# Designing a minibinder for a spider nerve growth factor receptor

The target is part of the high affinity nerve growth factor receptor from Araneoidea, a group of spiders.

Target sequence: MLPIRWMAPESITYGKFSLESDVWAYGVVLWEIFTLGKQPYYGHSNDEVVKLILQGILLSPPENSPPFICALMAGCWKTEVKDRFTFPEVYDMISPHIPDSRLVATPSQEDSDLRMDNENYLLPTGVTVLT

The starting binder is a helical protein of 87 residues: SRSRRRRTRRRLRSVAFFLLGVSEARKLAASLLSEAGEPPPLEKVLRVIRKVAAEYADFKIDLLRRDGDGEGVRFVERLARRFEARR

The site is mostly helical and hydrophobic. It runs from the target's Pro3, Trp6 and Phe17, across Tyr26, Leu30 and Ile33, to Phe68, Phe87, Tyr91 and Ile94, with acidic side chains at Asp22 and Glu32. Every structure and binding outcome here is computed, and none has been measured.

Each variant is compared with the reference, the best design so far. All changes are in the binder.

## Phe18Asn and Ala53Arg

Problem: Phe18, in the binder's first helix, lies against the target's Pro3, Trp6, Met7, Phe17 and Ala25. Ala53, in the second, meets the target's Tyr26. What happens when they become asparagine and arginine?

Solution: The variant is predicted to bind much more weakly and is dropped. It cannot be placed reliably on the target. Losing a ring from a hydrophobic pocket could be responsible, as could crowding Tyr26 with a long, charged side chain.

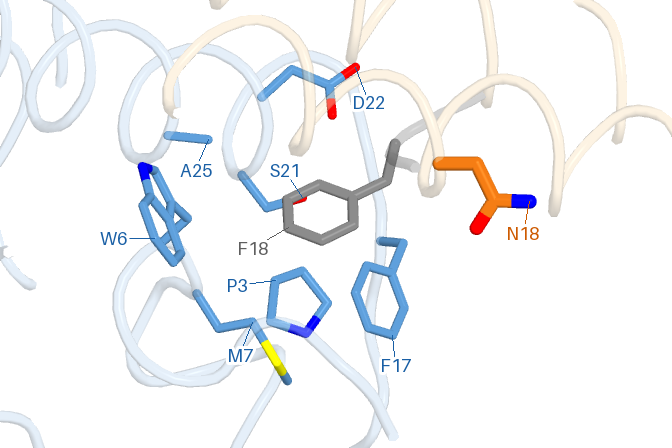
Phe18Asn beside the target's Pro3, Trp6, Met7 and Phe17, with the old side chain gray, the new one orange and target residues blue. Each close-up shows one of several predicted models, with close polar atoms joined by dashes; the text counts only contacts that most of the models share.

## Phe18Tyr, Leu33Asn and Pro39Ala

Problem: This time Phe18 keeps a ring but gains a hydroxyl. Leu33, which touches the target's Leu36, turns polar, and Pro39, a loop residue without a lasting partner, becomes alanine. How does the combination fare?

Solution: Predicted binding is far weaker, so the reference stays. No dependable complex emerges. Both helix changes bring polar groups to greasy surfaces, a plausible cost, though the loop change may also contribute.

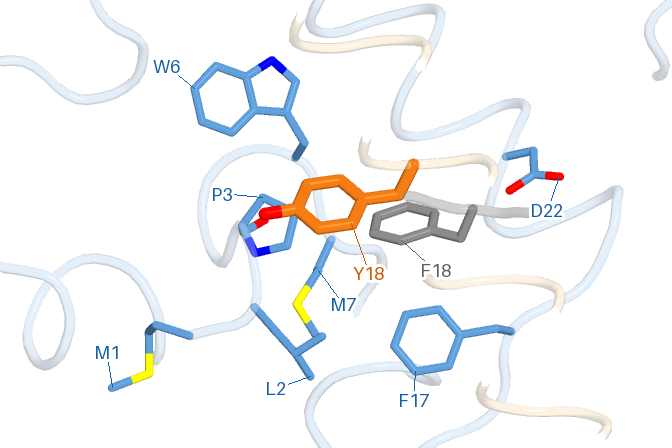
Phe18Tyr with the target's Pro3, Trp6, Met7 and Phe17.

## Arg50Val

Problem: Arg50, in the second helix, reaches the target's Tyr91, Ile94, Ser95 and Ile98 and hydrogen-bonds to Ser95. What does a short, branched valine do here?

Solution: It is predicted to bind more weakly and is not kept. Of those partners, valine retains only Ile98. The binder moves, gaining contacts elsewhere but losing those from its Ile49 to Ile94 and its Ala54 to Tyr91. Arginine's long stem and polar tip probably cover ground that valine cannot reach.

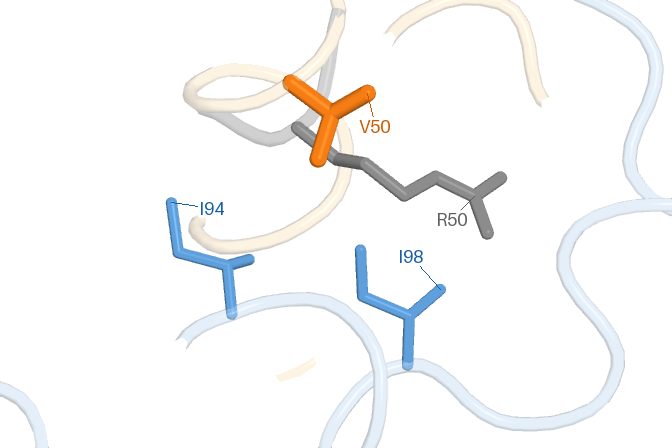
Arg50Val near the target's Ile94 and Ile98.

## Leu19Val, Leu42His and Leu46Phe

Problem: Binder Leu19 touches the target's Pro3, Leu42 meets Phe34 and Pro66, and Leu46 sits among Phe68, Ile94, His97 and Ile98. What follows from replacing all three leucines?

Solution: Weaker binding is predicted, and the reference stands. The binder adopts another arrangement in which none of the new residues holds a contact. Rigid rings at 42 and 46 may fit poorly where leucine did, but the effects cannot be separated.

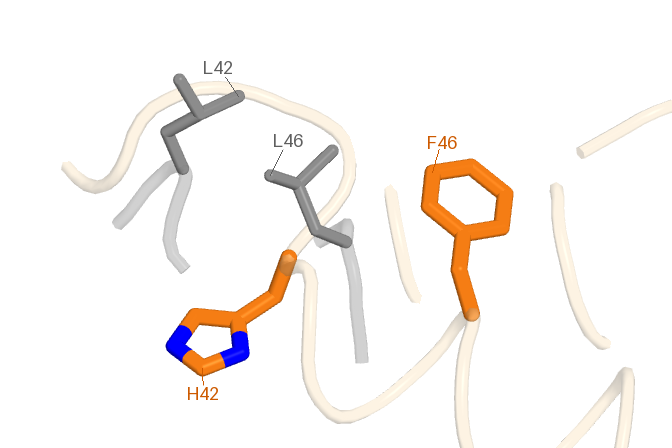
Leu46Phe and Leu42His, with no target residue near enough to draw.

## Phe18Tyr and Pro40Tyr

Problem: Tyrosine again replaces Phe18 in the pocket by the target's Trp6 and Met7, now paired with a change at Pro40, a loop residue with no regular partner. What should we expect?

Solution: This variant is predicted to bind far more weakly and is discarded. Its placement is uncertain. Phe18Tyr is common to two large losses, suggesting that the pocket dislikes a hydroxyl, although the change is never made alone.

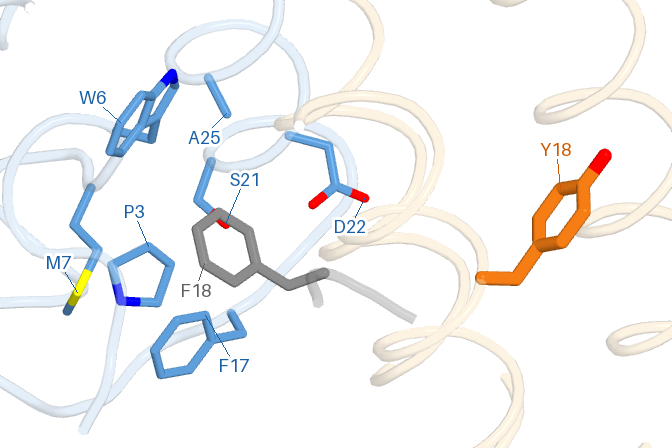
Phe18Tyr among the target's Pro3, Trp6, Met7, Phe17 and Ala25.

## Arg86Glu

Problem: Arg86, near the binder's C-terminus, only grazes the target's Met1. What does reversing its charge do?

Solution: Predicted binding is about the same, so the reference is retained. Glutamate finds no lasting partner. The binder shifts, and its Ser14 and Leu19 stop lying against the target's Phe17 and Pro3, which suggests these contacts are peripheral.

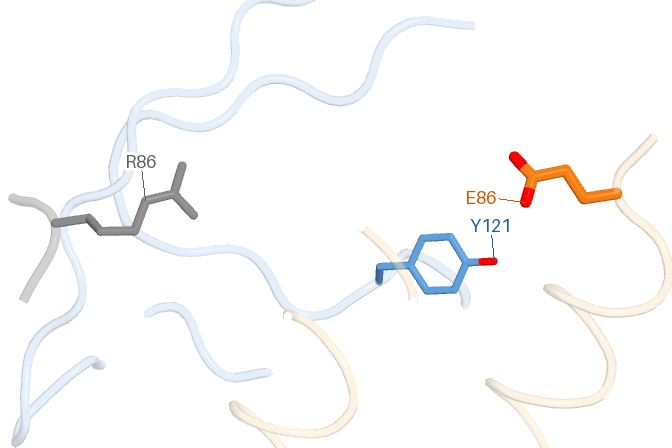
Arg86Glu with the target's Tyr121.

## Leu19Val and Leu46Val

Problem: Binder Leu19, by the target's Pro3, and Leu46, by Phe68 and Ile94, each lose a carbon. How does the interface respond?

Solution: The pair is predicted to bind more weakly and is set aside. No trustworthy arrangement is found. Valine is shorter and less suited to helices than leucine, and may underfill the hollow around position 46.

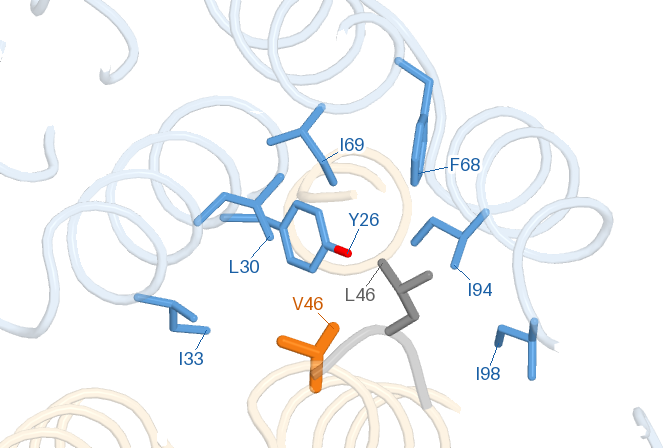
Leu46Val with the target's Leu30, Phe68, Ile94 and Ile98.

## Lys60His

Problem: Lys60, in the second helix, touches the target's Leu19 and forms a salt bridge with Asp22. What happens with histidine there?

Solution: The variant is predicted to bind more tightly and becomes the reference. His60 keeps the target's Leu19, hydrogen-bonds to Asp22 and reaches Phe87. The binder resettles, bringing its Tyr56, Phe83 and Arg87 against the target's Tyr26, Pro88 and Tyr91, respectively. A polar ring seems to suit this boundary between acidic and hydrophobic surface.

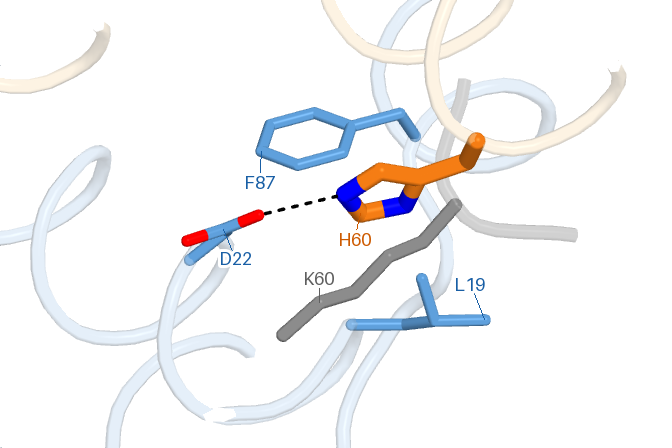
Lys60His with the target's Leu19, Asp22 and Phe87.

## Val52Ile, Asp58Ser and Arg87Val

Problem: Binder Val52 rests on the target's Tyr26, Asp58 has no regular partner, and the terminal Arg87 leans on Tyr91. What do these three changes bring?

Solution: Tighter binding is predicted, and all three are carried forward. Ile52 still meets Tyr26, Ser58 stays free, and Val87 only brushes Tyr91. Isoleucine's extra carbon might improve the fit, but the contacts do not explain the gain.

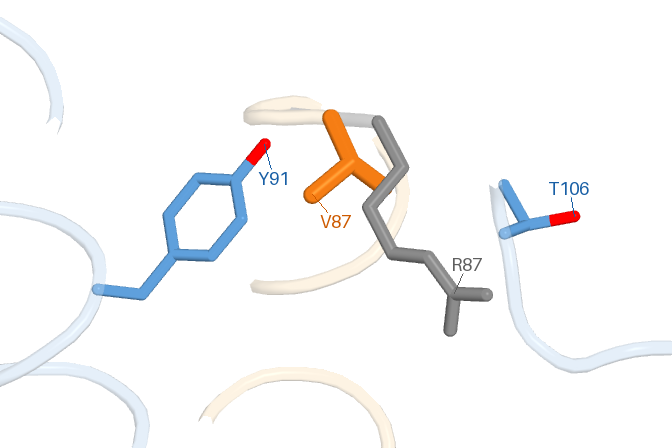
Arg87Val with the target's Tyr91 and Thr106.

## Leu19Val, Ala29Asn and Leu42Val

Problem: Binder Ala29 faces the target's Ile33 from the first helix. What if it becomes asparagine while Leu19, by Pro3, and Leu42, by Phe34 and Pro66, shrink to valine?

Solution: The result is predicted to bind much more weakly, and none of it is kept. The complex cannot be modelled with confidence. A larger, polar group against Ile33 and a shorter reach at 42 are both plausible causes.

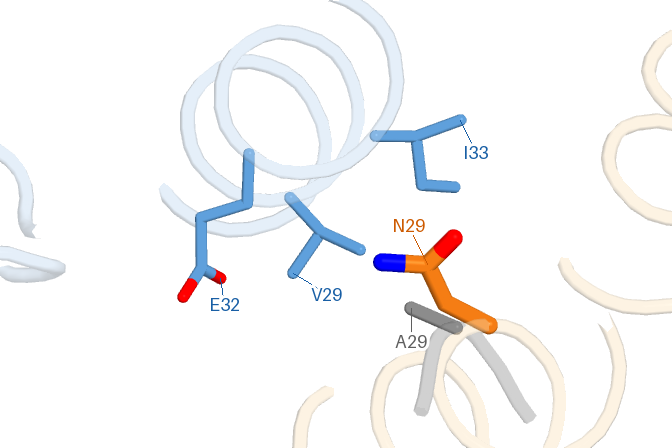
Ala29Asn beside the target's Val29, Glu32 and Ile33.

## Ser34Arg and Arg86Leu

Problem: Binder Ser34 has no consistent partner, while Arg86 now forms a salt bridge with the target's Asp92. What comes of adding one arginine and removing the other?

Solution: Predicted binding hardly changes, and the reference stays. The binder moves somewhat, with Arg34 skimming the target's Thr131 and Leu86 lying against Tyr91. That hydrophobic contact may offset the salt bridge, or both may matter little.

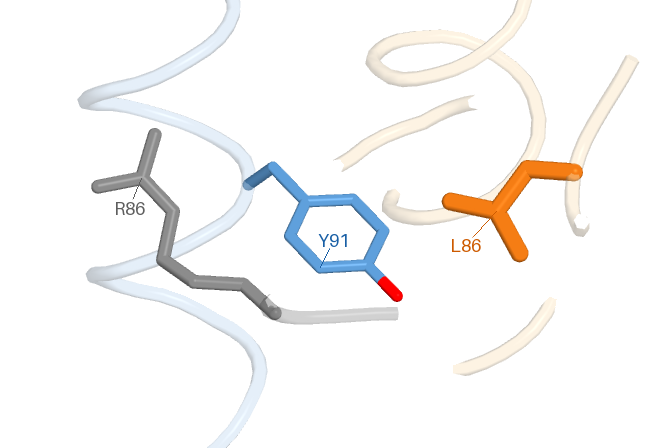
Arg86Leu with the target's Tyr91.

## Leu33Ala and Glu43Asp

Problem: Binder Leu33 touches the target's Leu36, and Glu43 touches Pro99. What is the effect of shortening both?

Solution: Far weaker binding is predicted, so both changes are dropped. The binder docks differently, and neither new residue holds a contact. Both variants that remove Leu33 suffer large losses, hinting that its hydrophobic bulk matters, though other changes accompany each.

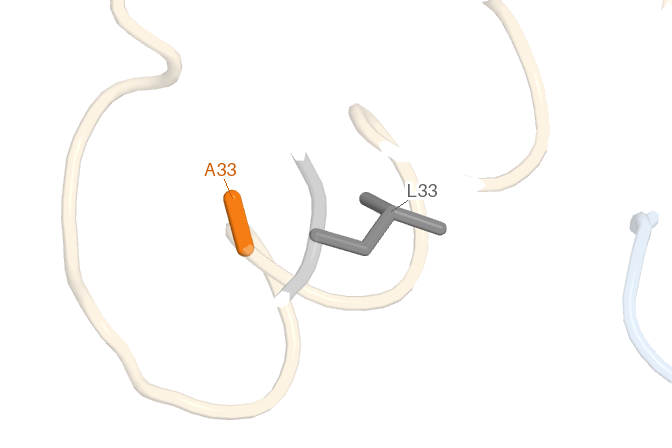
Leu33Ala, with no target residue within drawing range.

## Tyr56Phe and Ala57Leu

Problem: Binder Tyr56 lies against the target's Asp22, Tyr26 and Phe87, and Ala57 meets Pro88. What happens when one loses its hydroxyl and the other grows?

Solution: This pair is predicted to bind more tightly and gives the new reference. Phe56 keeps its partners and adds the target's Ala25, while Leu57 meets Phe87. As the binder shifts, its Ala53 and Leu79 also reach Phe87, although Leu46 and Arg47 leave Ile98 and Phe18 leaves Ser21. A fuller hydrophobic cluster around Phe87 is the likely benefit, with the credit undivided between the changes.

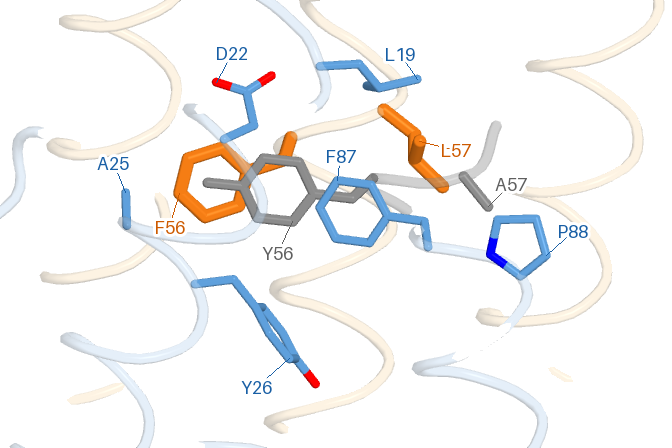
Tyr56Phe and Ala57Leu with the target's Asp22, Ala25, Tyr26, Phe87 and Pro88.

## Ser14Ala and Leu19Val

Problem: Binder Ser14 now only grazes the target's Phe17, and Leu19 still touches Pro3. What does trimming both do?

Solution: The variant is predicted to bind about as well and is not adopted. Both contacts persist. Valine appears tolerable at 19, so the earlier losses involving it probably owe more to the accompanying changes, although the reference has since changed.

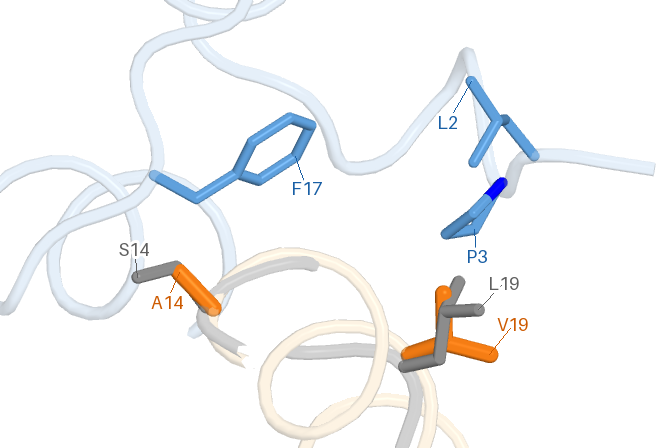
Leu19Val and Ser14Ala near the target's Leu2, Pro3 and Phe17.

## Leu20Arg, Ala25Gly and Asp62Ala

Problem: Binder Ala25 touches the target's Val29, while Leu20 and Asp62 make no sustained contact. How do these changes play out?

Solution: No real difference in binding is predicted, and the reference holds. Arg20 and Ala62 remain free, and Gly25 just skims Val29. Binder Ile52 now reaches Val29 and Leu46 regains Ile98, perhaps making up for the missing methyl group.

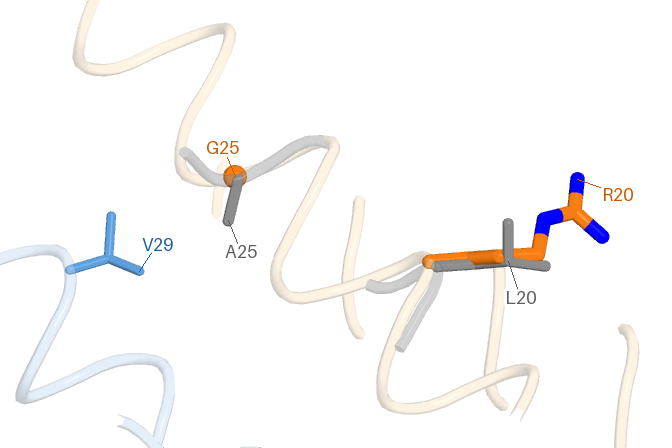
Ala25Gly and Leu20Arg, shown with the target's Val29.

## Arg2Leu and Leu19Val

Problem: Binder Arg2 has no regular partner. What if it becomes leucine while Leu19, beside the target's Pro3, becomes valine?

Solution: Predicted binding is essentially level, leaving the reference in place. Leu2 stays free, Val19 keeps Pro3, and binder Val87 picks up the target's Asp100. Either aliphatic side chain seems adequate at 19.

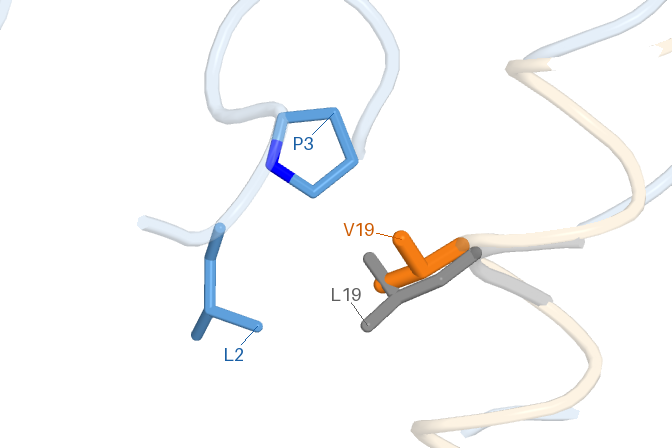
Leu19Val beside the target's Leu2 and Pro3.

## The final design

The best design carries Val52Ile, Tyr56Phe, Ala57Leu, Asp58Ser, Lys60His and Arg87Val. It is predicted to bind far more tightly than the starting binder, with a confidently modelled interface.

Final sequence: SRSRRRRTRRRLRSVAFFLLGVSEARKLAASLLSEAGEPPPLEKVLRVIRKIAAEFLSFHIDLLRRDGDGEGVRFVERLARRFEARV

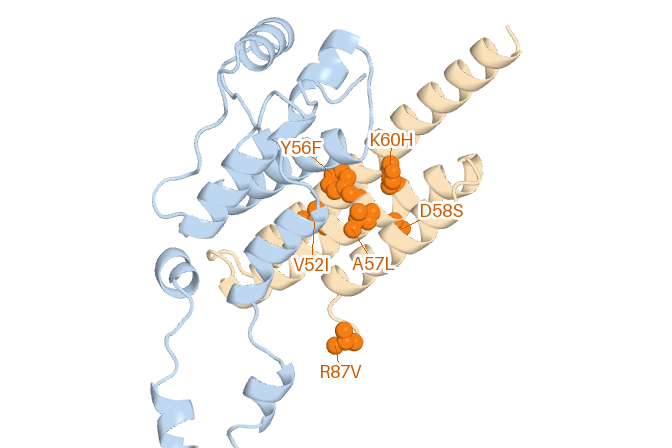
The final complex, with the target pale blue, the binder pale orange and side chains that differ from the start as orange spheres.

## What the target wants

The predictions favor a broad hydrophobic face. On the binder's first helix, that means phenylalanine at 18 for the pocket by the target's Pro3, Met7 and Phe17, a small nonpolar residue at 29 against Ile33, and leucine at 33 against Leu36. On the second, they favor keeping leucine at 42 and 46, and a long arginine at 50 across the target's Ile94 and Ile98.

Around the target's Tyr26 and Phe87, they favor the binder's Ile52, Ala53, Phe56 and Leu57, with histidine at 60. That histidine ends up touching only the target's Leu19, so its hydrogen bond to Asp22 may be dispensable. Binder positions 2, 14, 19, 20, 25, 34, 62 and 86 appear more forgiving.

The changes to avoid are polar groups at 18, 29 and 33, arginine at 53, rings at 42 and 46, and shorter side chains at 33, 42, 43, 46 and 50. Of these, only the warning at 50 rests on a change made alone.